# Side-chain swaps in a nanobody against a bacterial prolyl isomerase

The target is a bacterial peptidyl-prolyl cis-trans isomerase.

Target sequence: MITFKTNLGDIKIELDFDKAPITAKNFQQYAQDGFYNGTIFHRVIKGFMAQGGGFEPGMAEKDSREPIKNEASNGLSNKRGTLAMARTQDPHSASAQFFINLVDNDFLNFKDESLHGWGYCVFGEVTEGMEVVDKMALVETGRMGFHDDVPKDEIIIQETLVE

Starting nanobody: EVQLVESGGGLVQPGGSLRLSCAASGFSFRFNDMYWVRQAPGKGLEWVSEINYRGDEKKYPDSVKGRFTISRDNAKNTLYLQMNSLRPEDTAVYYCAKEPAQPPGQPFFYRGQGTLVTVSS

A model of the two together, with the target as the first chain:
């Protein structure tokens, strides 16, 4: 059980160690290390998802550890309220960044082990505070440097509790 | 802050060679896939090469395959592009780039200021 204490309220997350053992352990380790403290939700797209876990205010990217393999073939779906790992086009490039699905995003689900079919690994879900996540989508966004969809009023993880 | 600083450009005759370098800082270079892109005058960005973070997988479009070689030195946080058999159509500003982590959407890349390569007789 992980709690993000944000400036918009608290979000409680349950991790799926059975279906996404590597991913859930990786996320828990970042949380235990305090990595997410002081990071922002830097990319929020209304009707899609809220992404965070990699940047501090001013879009300063944090150093992460080695990428993990993609566990998206685990049978979990990108439904509203689930957490999945952000990654580059390389299917096995996820490290610290994650996103919370604001709606059902079935097009992100695993299809096959092709470059375009790997999808995005679901590893947990919001159990309390989904209304806090929904508030993120109401914050006005804009461009900052090369980044689009950046909340103009920062949404920041102030503290992370691991139980 | 992500910083990418390209160097090694210049004026060269057709058939010549150049080696570009990119000094990287502000992120975990050794765990990031890296790219070279270029922009010819009045044109959009074109992908030139890609190398995975381990350095063991390299990709090129047909326009440069066999002539260009990407490499990296993770101990020095430096990306390289060896360009051989240069042609006038290779004239462009060359950028090294990295991809941010994100779910599908309109992609964007960090890139430096670029280094100009001019190939003319």
């Amino acid at each position: 059980m992980i709690t993000f204490k944000t400036n918009l309220g608290d979000i409680k997350i349950e991790l799926d160690f059975d279906k996404a053992p590597i991913t859930a352990k990786n996320f828990q380790q970042y949380a235990q290390d305090g990595f997410y403290n002081g990071t922002i939700f830097h990319r929020v797209i209304k009707g899609f998802m809220a992404q965070g876990g990699g940047f501090e205010p001013g879009m300063a990217e944090k150093d992460s550890r080695e990428p993990i393999k993609n566990e998206a073939s685990n049978g979990l779906s990108n439904k509203r309220g689930t957490l999945a790992m952000a990654r580059t086009q390389d299917p096995h490039s996820a490290s610290a960044q994650f996103f919370i699905n604001l709606v059902d995003n079935d097009f992100l689900n695993f299809k096959d082990e092709s470059l375009h079919g790997w999808g995005y690994c679901v590893f947990g879900e919001v159990t309390e505070g989904m209304e806090v996540v929904d508030k993120m989508a109401l914050v006005e966004t804009g461009r900052m440097g090369f980044h689009d969809d950046v909340p103009k009023d920062e949404i920041i993880i102030q503290e992370t509790l691991v139980e | 802050e992500v910083q990418l600083v390209e160097s090694g450009g210049g004026l060269v005759q057709p058939g010549g060679s150049l080696r570009l370098s990119c000094a990287a800082s502000g992120f975990s270079f050794r765990f990031n896939d890296m790219y070279w892109v270029r922009q010819a005058p009045g044109k959009g960005l074109e992908w030139v090469s890609e190398i995975n973070y381990r350095g063991d997988e390299k990709k090129y479009p047909d326009s440069v395959k066999g002539r260009f070689t990407i490499s990296r030195d993770n101990a020095k946080n430096t990306l390289y592009l060896q360009m051989n058999s240069l042609r006038p159509e290779d004239t462009a500003v060359y950028y090294c780039a990295k991809e941010p982590a994100q779910p599908p959407g309109q992609p964007f890349f960090y890139r430096g200021q670029g280094t100009l390569v001019t190939v003319s007789s």

Every structure and every verdict on binding here comes from a computed prediction of the interface, not from a measurement.

The first variant puts asparagine in place of the nanobody's Asp33, in CDR1 (numbering runs sequentially along each chain). Calculations indicate that this swap strongly favors complex formation. Asp33 sits close to the target's Asp90, setting two negative charges side by side. Asparagine is similar in shape but neutral, and it hydrogen-bonds to Asp90, so the gain probably comes from turning a repulsion into an attraction. CDR3 shifts too: its Pro103 gains contacts with target Arg43 and Leu108, while its Pro104 leaves target Leu108 and Tyr120. This variant becomes the parent sequence, the one to build on and compare against.

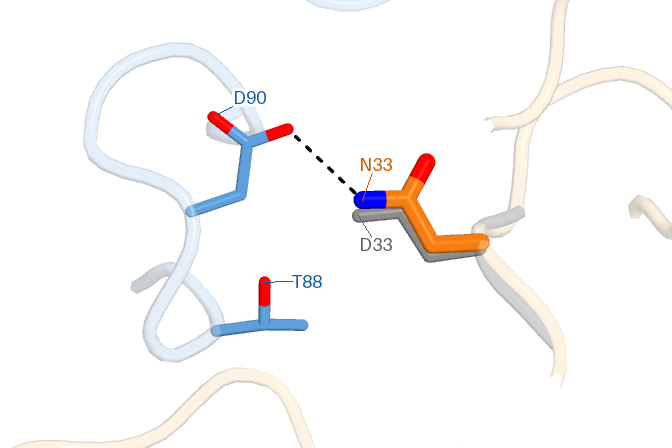
Asparagine in place of Asp33 near target Thr88 and Asp90, with the old side chain in gray, the new one in orange and target residues in blue. In every panel, a dashed line is a polar contact in that particular model; some don't hold up in repeat predictions, and the text doesn't count them.

Next come three CDR3 swaps: aspartate in place of Glu99, serine in place of Pro100 and alanine in place of Pro103. Owing to these, the complex is predicted to weaken greatly. The shorter Asp99 still reaches target Thr88 but loses its hold on Gln89. Pro103 nestles among the target's Phe48, Met49, Phe99, Leu108 and Tyr120, and of these alanine keeps only Met49 and Phe99. Position 100 makes little contact either way. No single swap can be blamed, and none is kept.

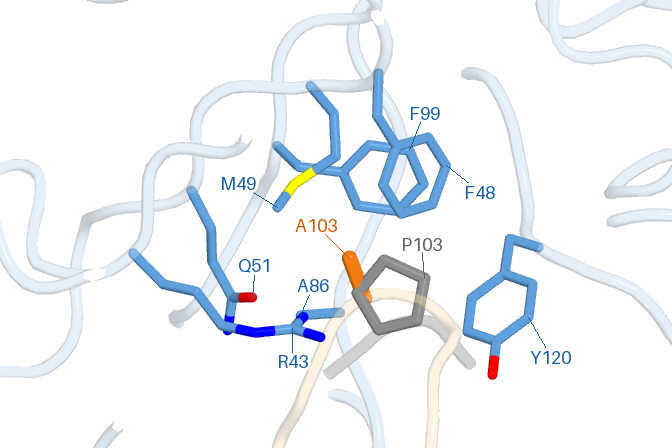
Alanine in place of Pro103, with target residues including Arg43, Phe48, Met49, Phe99 and Tyr120.

Glycine in place of Gln102, also in CDR3, is likely neutral for predicted binding relative to the parent sequence. The glutamine's packing against target Arg43 disappears, but the backbone-to-backbone hydrogen bond with target Arg87 survives. That suggests the main chain matters more here than the side chain. Gln102 stays.

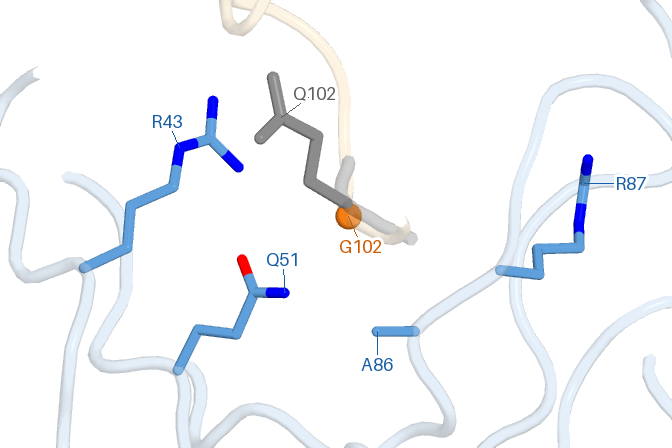
Glycine in place of Gln102, beside target Arg43, Gln51, Ala86 and Arg87.

With glutamate in place of Phe109, late in CDR3, calculations indicate that complex formation is strongly disfavored. The phenylalanine lies against the target's Phe146 and His147, whereas the variant cannot be placed reliably on the target at all. A charge that needs water around it may be a poor neighbor for those rings. The swap is dropped.

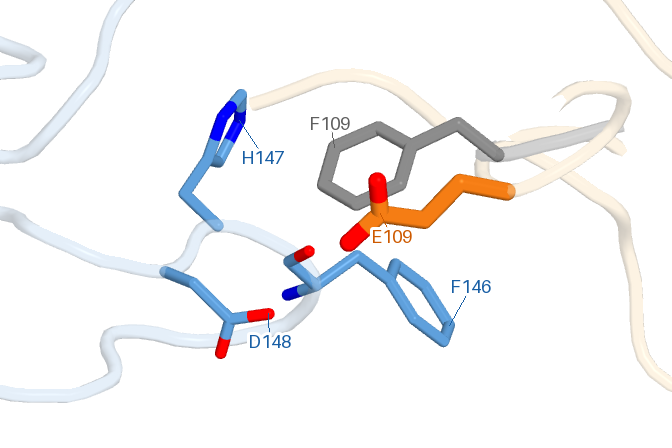
Glutamate in place of Phe109, near target Phe146, His147 and Asp148.

Another variant combines glycine in place of Phe31 in CDR1 with tyrosine in place of both Gly105 and Phe109 in CDR3. The modelled complex weakens sharply as a result. In the parent sequence, Phe31 rests on the target loop from Arg65 to Pro67, the Gly105 backbone hydrogen-bonds to target Tyr120, and Phe109 meets target Phe146 and His147. The variant has no trustworthy bound structure to show which change matters most, and it is set aside.

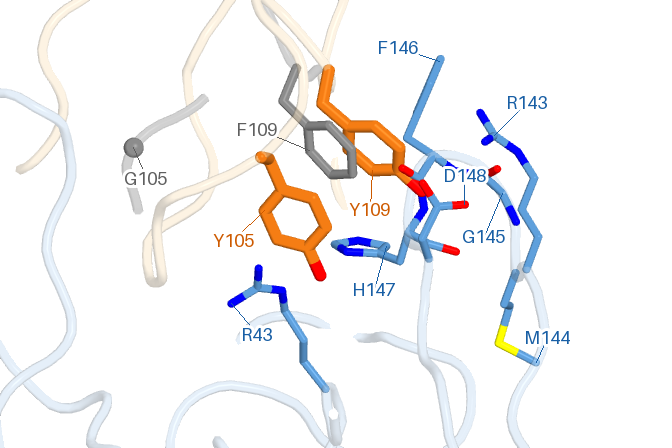
Tyrosine in place of Gly105 and Phe109, laid onto the pose of the parent sequence, with target Arg43 and Arg143 through Asp148.

Threonine in place of Phe31, on its own, is expected to be very detrimental to binding. No dependable bound arrangement emerges. A small, polar side chain presumably cannot cover target Arg65, Glu66 and Pro67 as a broad ring does, and Phe31 is retained.

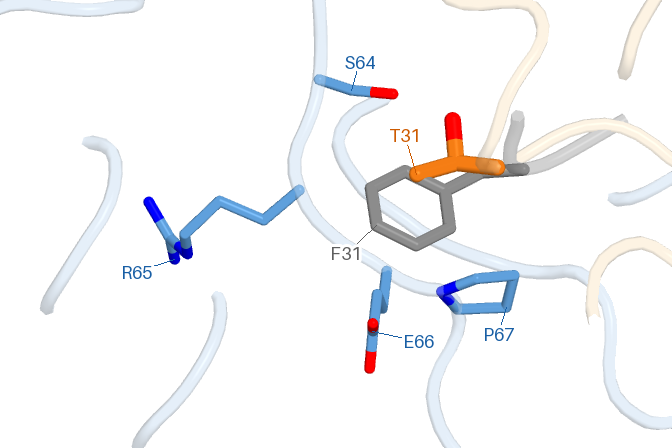
Threonine in place of Phe31, alongside target Ser64, Arg65, Glu66 and Pro67.

For leucine in place of Phe109, calculations indicate a neutral effect on complex formation. Leucine gives up the packing on target Phe146 and His147 and finds no lasting substitute. That contact therefore looks dispensable, which suggests that glutamate's trouble at this position is its charge more than the missing ring. The parent sequence is unchanged.

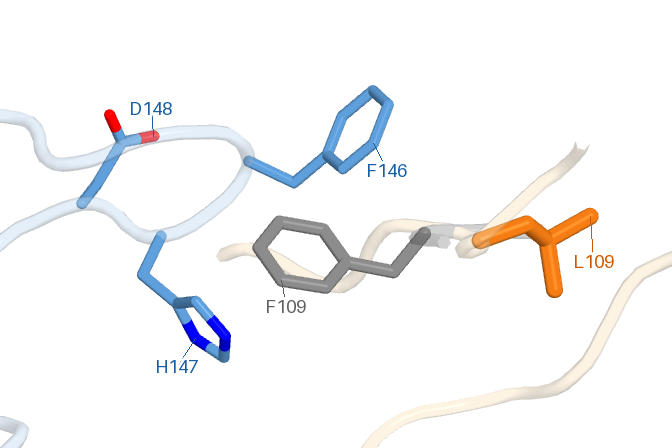
Leucine in place of Phe109, near target Phe146, His147 and Asp148.

Owing to glycine in place of Pro104, in the middle of CDR3, the complex is predicted to strengthen. The contacts do not explain why. Proline leans on target Phe48, glycine only grazes target Arg43 and Tyr120, and the nanobody also loses Arg30's salt bridge to target Asp63 and Gly105's hydrogen bond to Tyr120. Perhaps a more flexible backbone lets the loop settle with less strain. Gly104 joins Asn33 in the parent sequence.

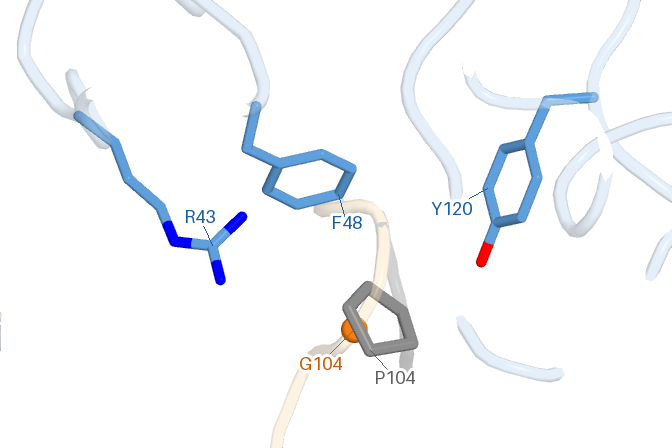
Glycine in place of Pro104, with target Arg43, Phe48 and Tyr120.

Asparagine in place of Tyr53, in CDR2, is predicted to harm binding severely. Tyrosine both hydrogen-bonds to target Glu66 and lies against Glu66 and Pro67. Asparagine is apparently too short for either job, and the neighboring nanobody residue Arg54 loses its salt bridge to Glu66 as well. Tyr53 stays.

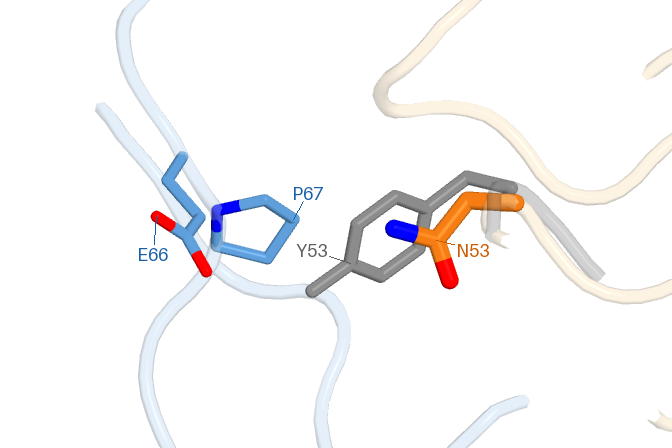
Asparagine in place of Tyr53, beside target Glu66 and Pro67.

Calculations indicate that histidine in place of Ala101, in CDR3, is neutral toward complex formation. It preserves alanine's backbone hydrogen bond to target Gln51 and its contact with Arg87. It also reaches the target's Ala86, Thr88 and Gln97 and hydrogen-bonds to the Ser93 backbone. There is room for a larger residue, then, but the cost of burying a polar ring may cancel the added contacts. The swap is not carried forward.

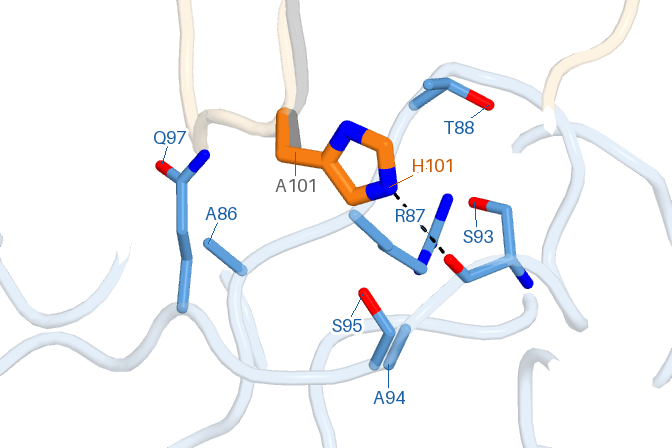
Histidine in place of Ala101, among target residues including Ala86, Arg87, Thr88, Ser93 and Gln97.

With proline in place of the same Ala101, the modelled complex weakens. The links to target Gln51 and Arg87 persist, and proline adds packing against Ala86 and Gln97, so the contacts offer no clear reason for the loss. The parent sequence keeps its alanine.

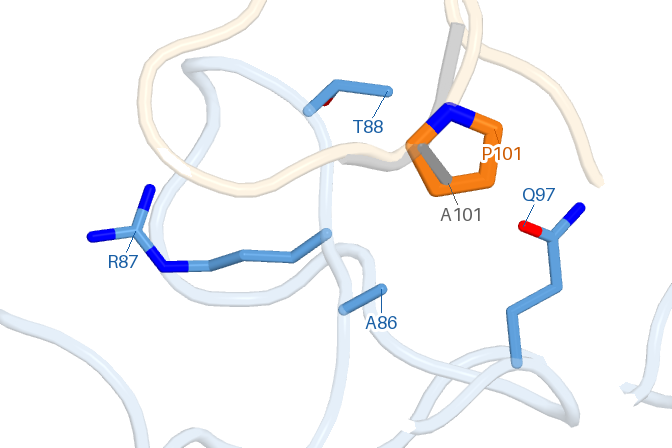
Proline in place of Ala101, with target Ala86, Arg87, Thr88 and Gln97.

Asparagine in place of Phe27 and histidine in place of Asn33, both in CDR1, together with leucine in place of Phe109, are expected to be highly detrimental to binding. Position 27 stays at the fringe of the interface, but His33 fails to hydrogen-bond with target Asp90, and nanobody Ser28 loses its bonds to target Asp63 and Ser64. Leu109 again lets go of the target. Since that swap alone is neutral, suspicion falls on the CDR1 pair. All three are discarded.

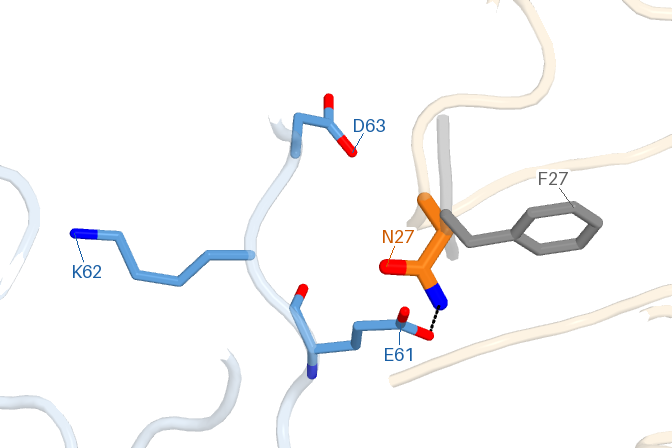
Asparagine in place of Phe27, near target Glu61, Lys62 and Asp63.

Asparagine in place of Ser28, in CDR1, neither favors nor disfavors complex formation in the calculations. It keeps the hydrogen bond to the backbone of target Ser64 and trades the one to Asp63 for simple packing. Either small polar residue seems to suit this loop, and serine remains.

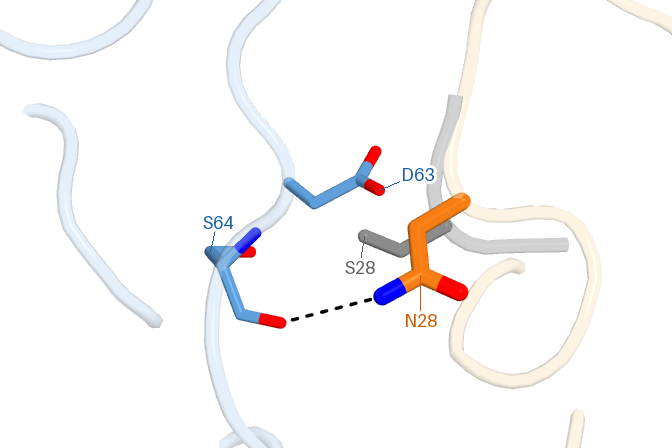
Asparagine in place of Ser28, beside target Asp63 and Ser64.

With leucine in place of Gly26, tryptophan in place of Phe31 and aspartate in place of Glu99, the complex is predicted to hold about as well as before. Position 26 only brushes target Glu61 either way. Trp31 covers the same target stretch as phenylalanine, Arg65 to Pro67, consistent with a preference for an aromatic ring. Asp99 reaches both target Thr88 and Gln89 this time, hinting that it is not the sole cause of the earlier loss alongside Ser100 and Ala103. The parent sequence stands.

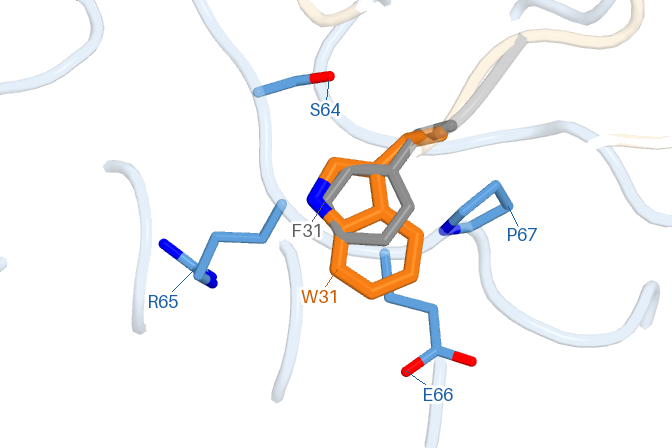
Tryptophan in place of Phe31, alongside target Ser64, Arg65, Glu66 and Pro67.

Tyrosine in place of Pro103 is predicted to be very damaging to binding. Proline fits against the target's Phe48, Met49, Phe99 and Tyr120 while its backbone hydrogen-bonds to Arg43, but the tyrosine variant finds no convincing way to dock. This hydrophobic pocket probably suits a compact ring, and proline may also fix the shape of the loop. Pro103 is kept.

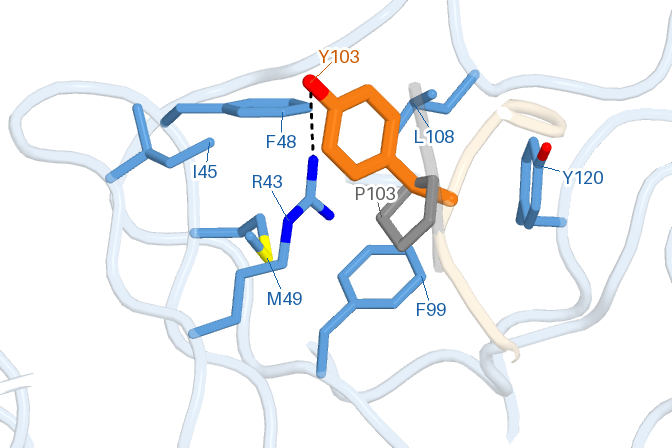
Tyrosine in place of Pro103, with target residues including Arg43, Phe48, Met49, Phe99, Leu108 and Tyr120.

A further CDR3 variant has isoleucine in place of Pro100, proline in place of Ala101 and threonine in place of Phe108. Calculations indicate that the set favors complex formation. Where Pro100 hardly meets the target, Ile100 presses against target Phe146 and His147. Nanobody Phe109 withdraws from that pair, while framework Arg111 gains contact with Phe146 and Thr108 just skims it. Pro101 keeps the bond to target Gln51 and adds contacts with Thr88 and Gln97. Because Pro101 alone is unfavorable, the gain presumably comes from the other swaps or from the combination. All three are kept.

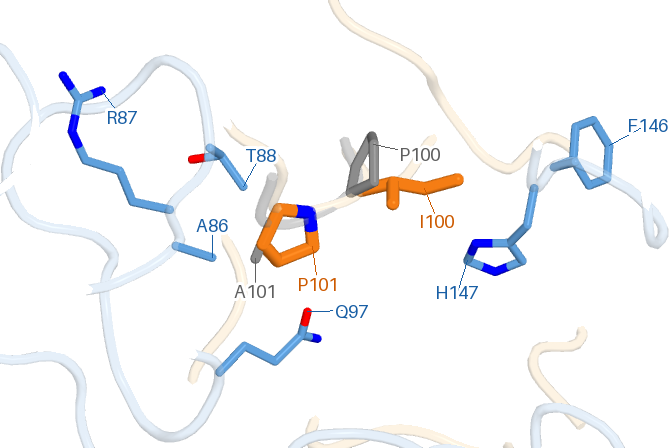
Isoleucine in place of Pro100 and proline in place of Ala101, with target Ala86, Arg87, Thr88, Gln97, Phe146 and His147.

That variant is the best of the series, with predicted binding far better than the starting nanobody's. It carries Asn33, Ile100, Pro101, Gly104 and Thr108.

Final nanobody: EVQLVESGGGLVQPGGSLRLSCAASGFSFRFNNMYWVRQAPGKGLEWVSEINYRGDEKKYPDSVKGRFTISRDNAKNTLYLQMNSLRPEDTAVYYCAKEIPQPGGQPTFYRGQGTLVTVSS

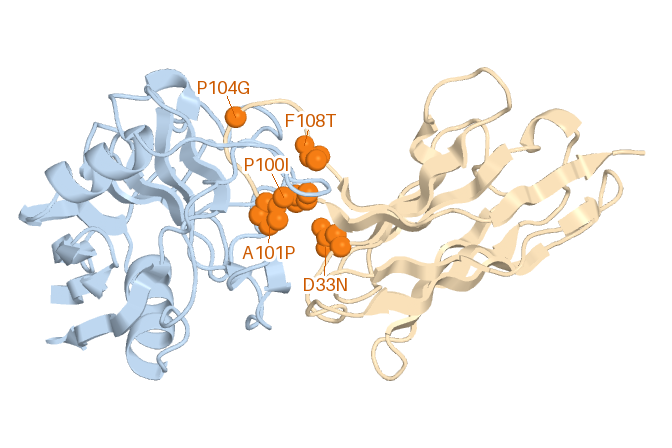
The whole final complex, with the target in pale blue, the nanobody in pale orange and the side chains that differ from the start as orange spheres.

Against this target, the predictions favor a CDR3 that sets Pro103 into the hydrophobic pocket around target Phe48, Met49 and Phe99, supported by backbone hydrogen bonds from positions 101 and 102 to target Gln51 and Arg87. Those two positions allow some variety, though proline at 101 is favored only in company with Ile100 and Thr108. Glycine is preferred over proline at 104. The target's Phe146 and His147 accept nonpolar and aromatic partners, chiefly Ile100 and Tyr110 in the final nanobody.

Outside CDR3, the predictions favor aromatic rings at nanobody positions 31 and 53, against the target loop holding Glu66 and Pro67, a small polar residue at 28, and a neutral hydrogen-bonding asparagine at 33. They argue against a negative charge at 33 or 109, small polar replacements for the rings at 31 and 53, and a bulky tyrosine at 103.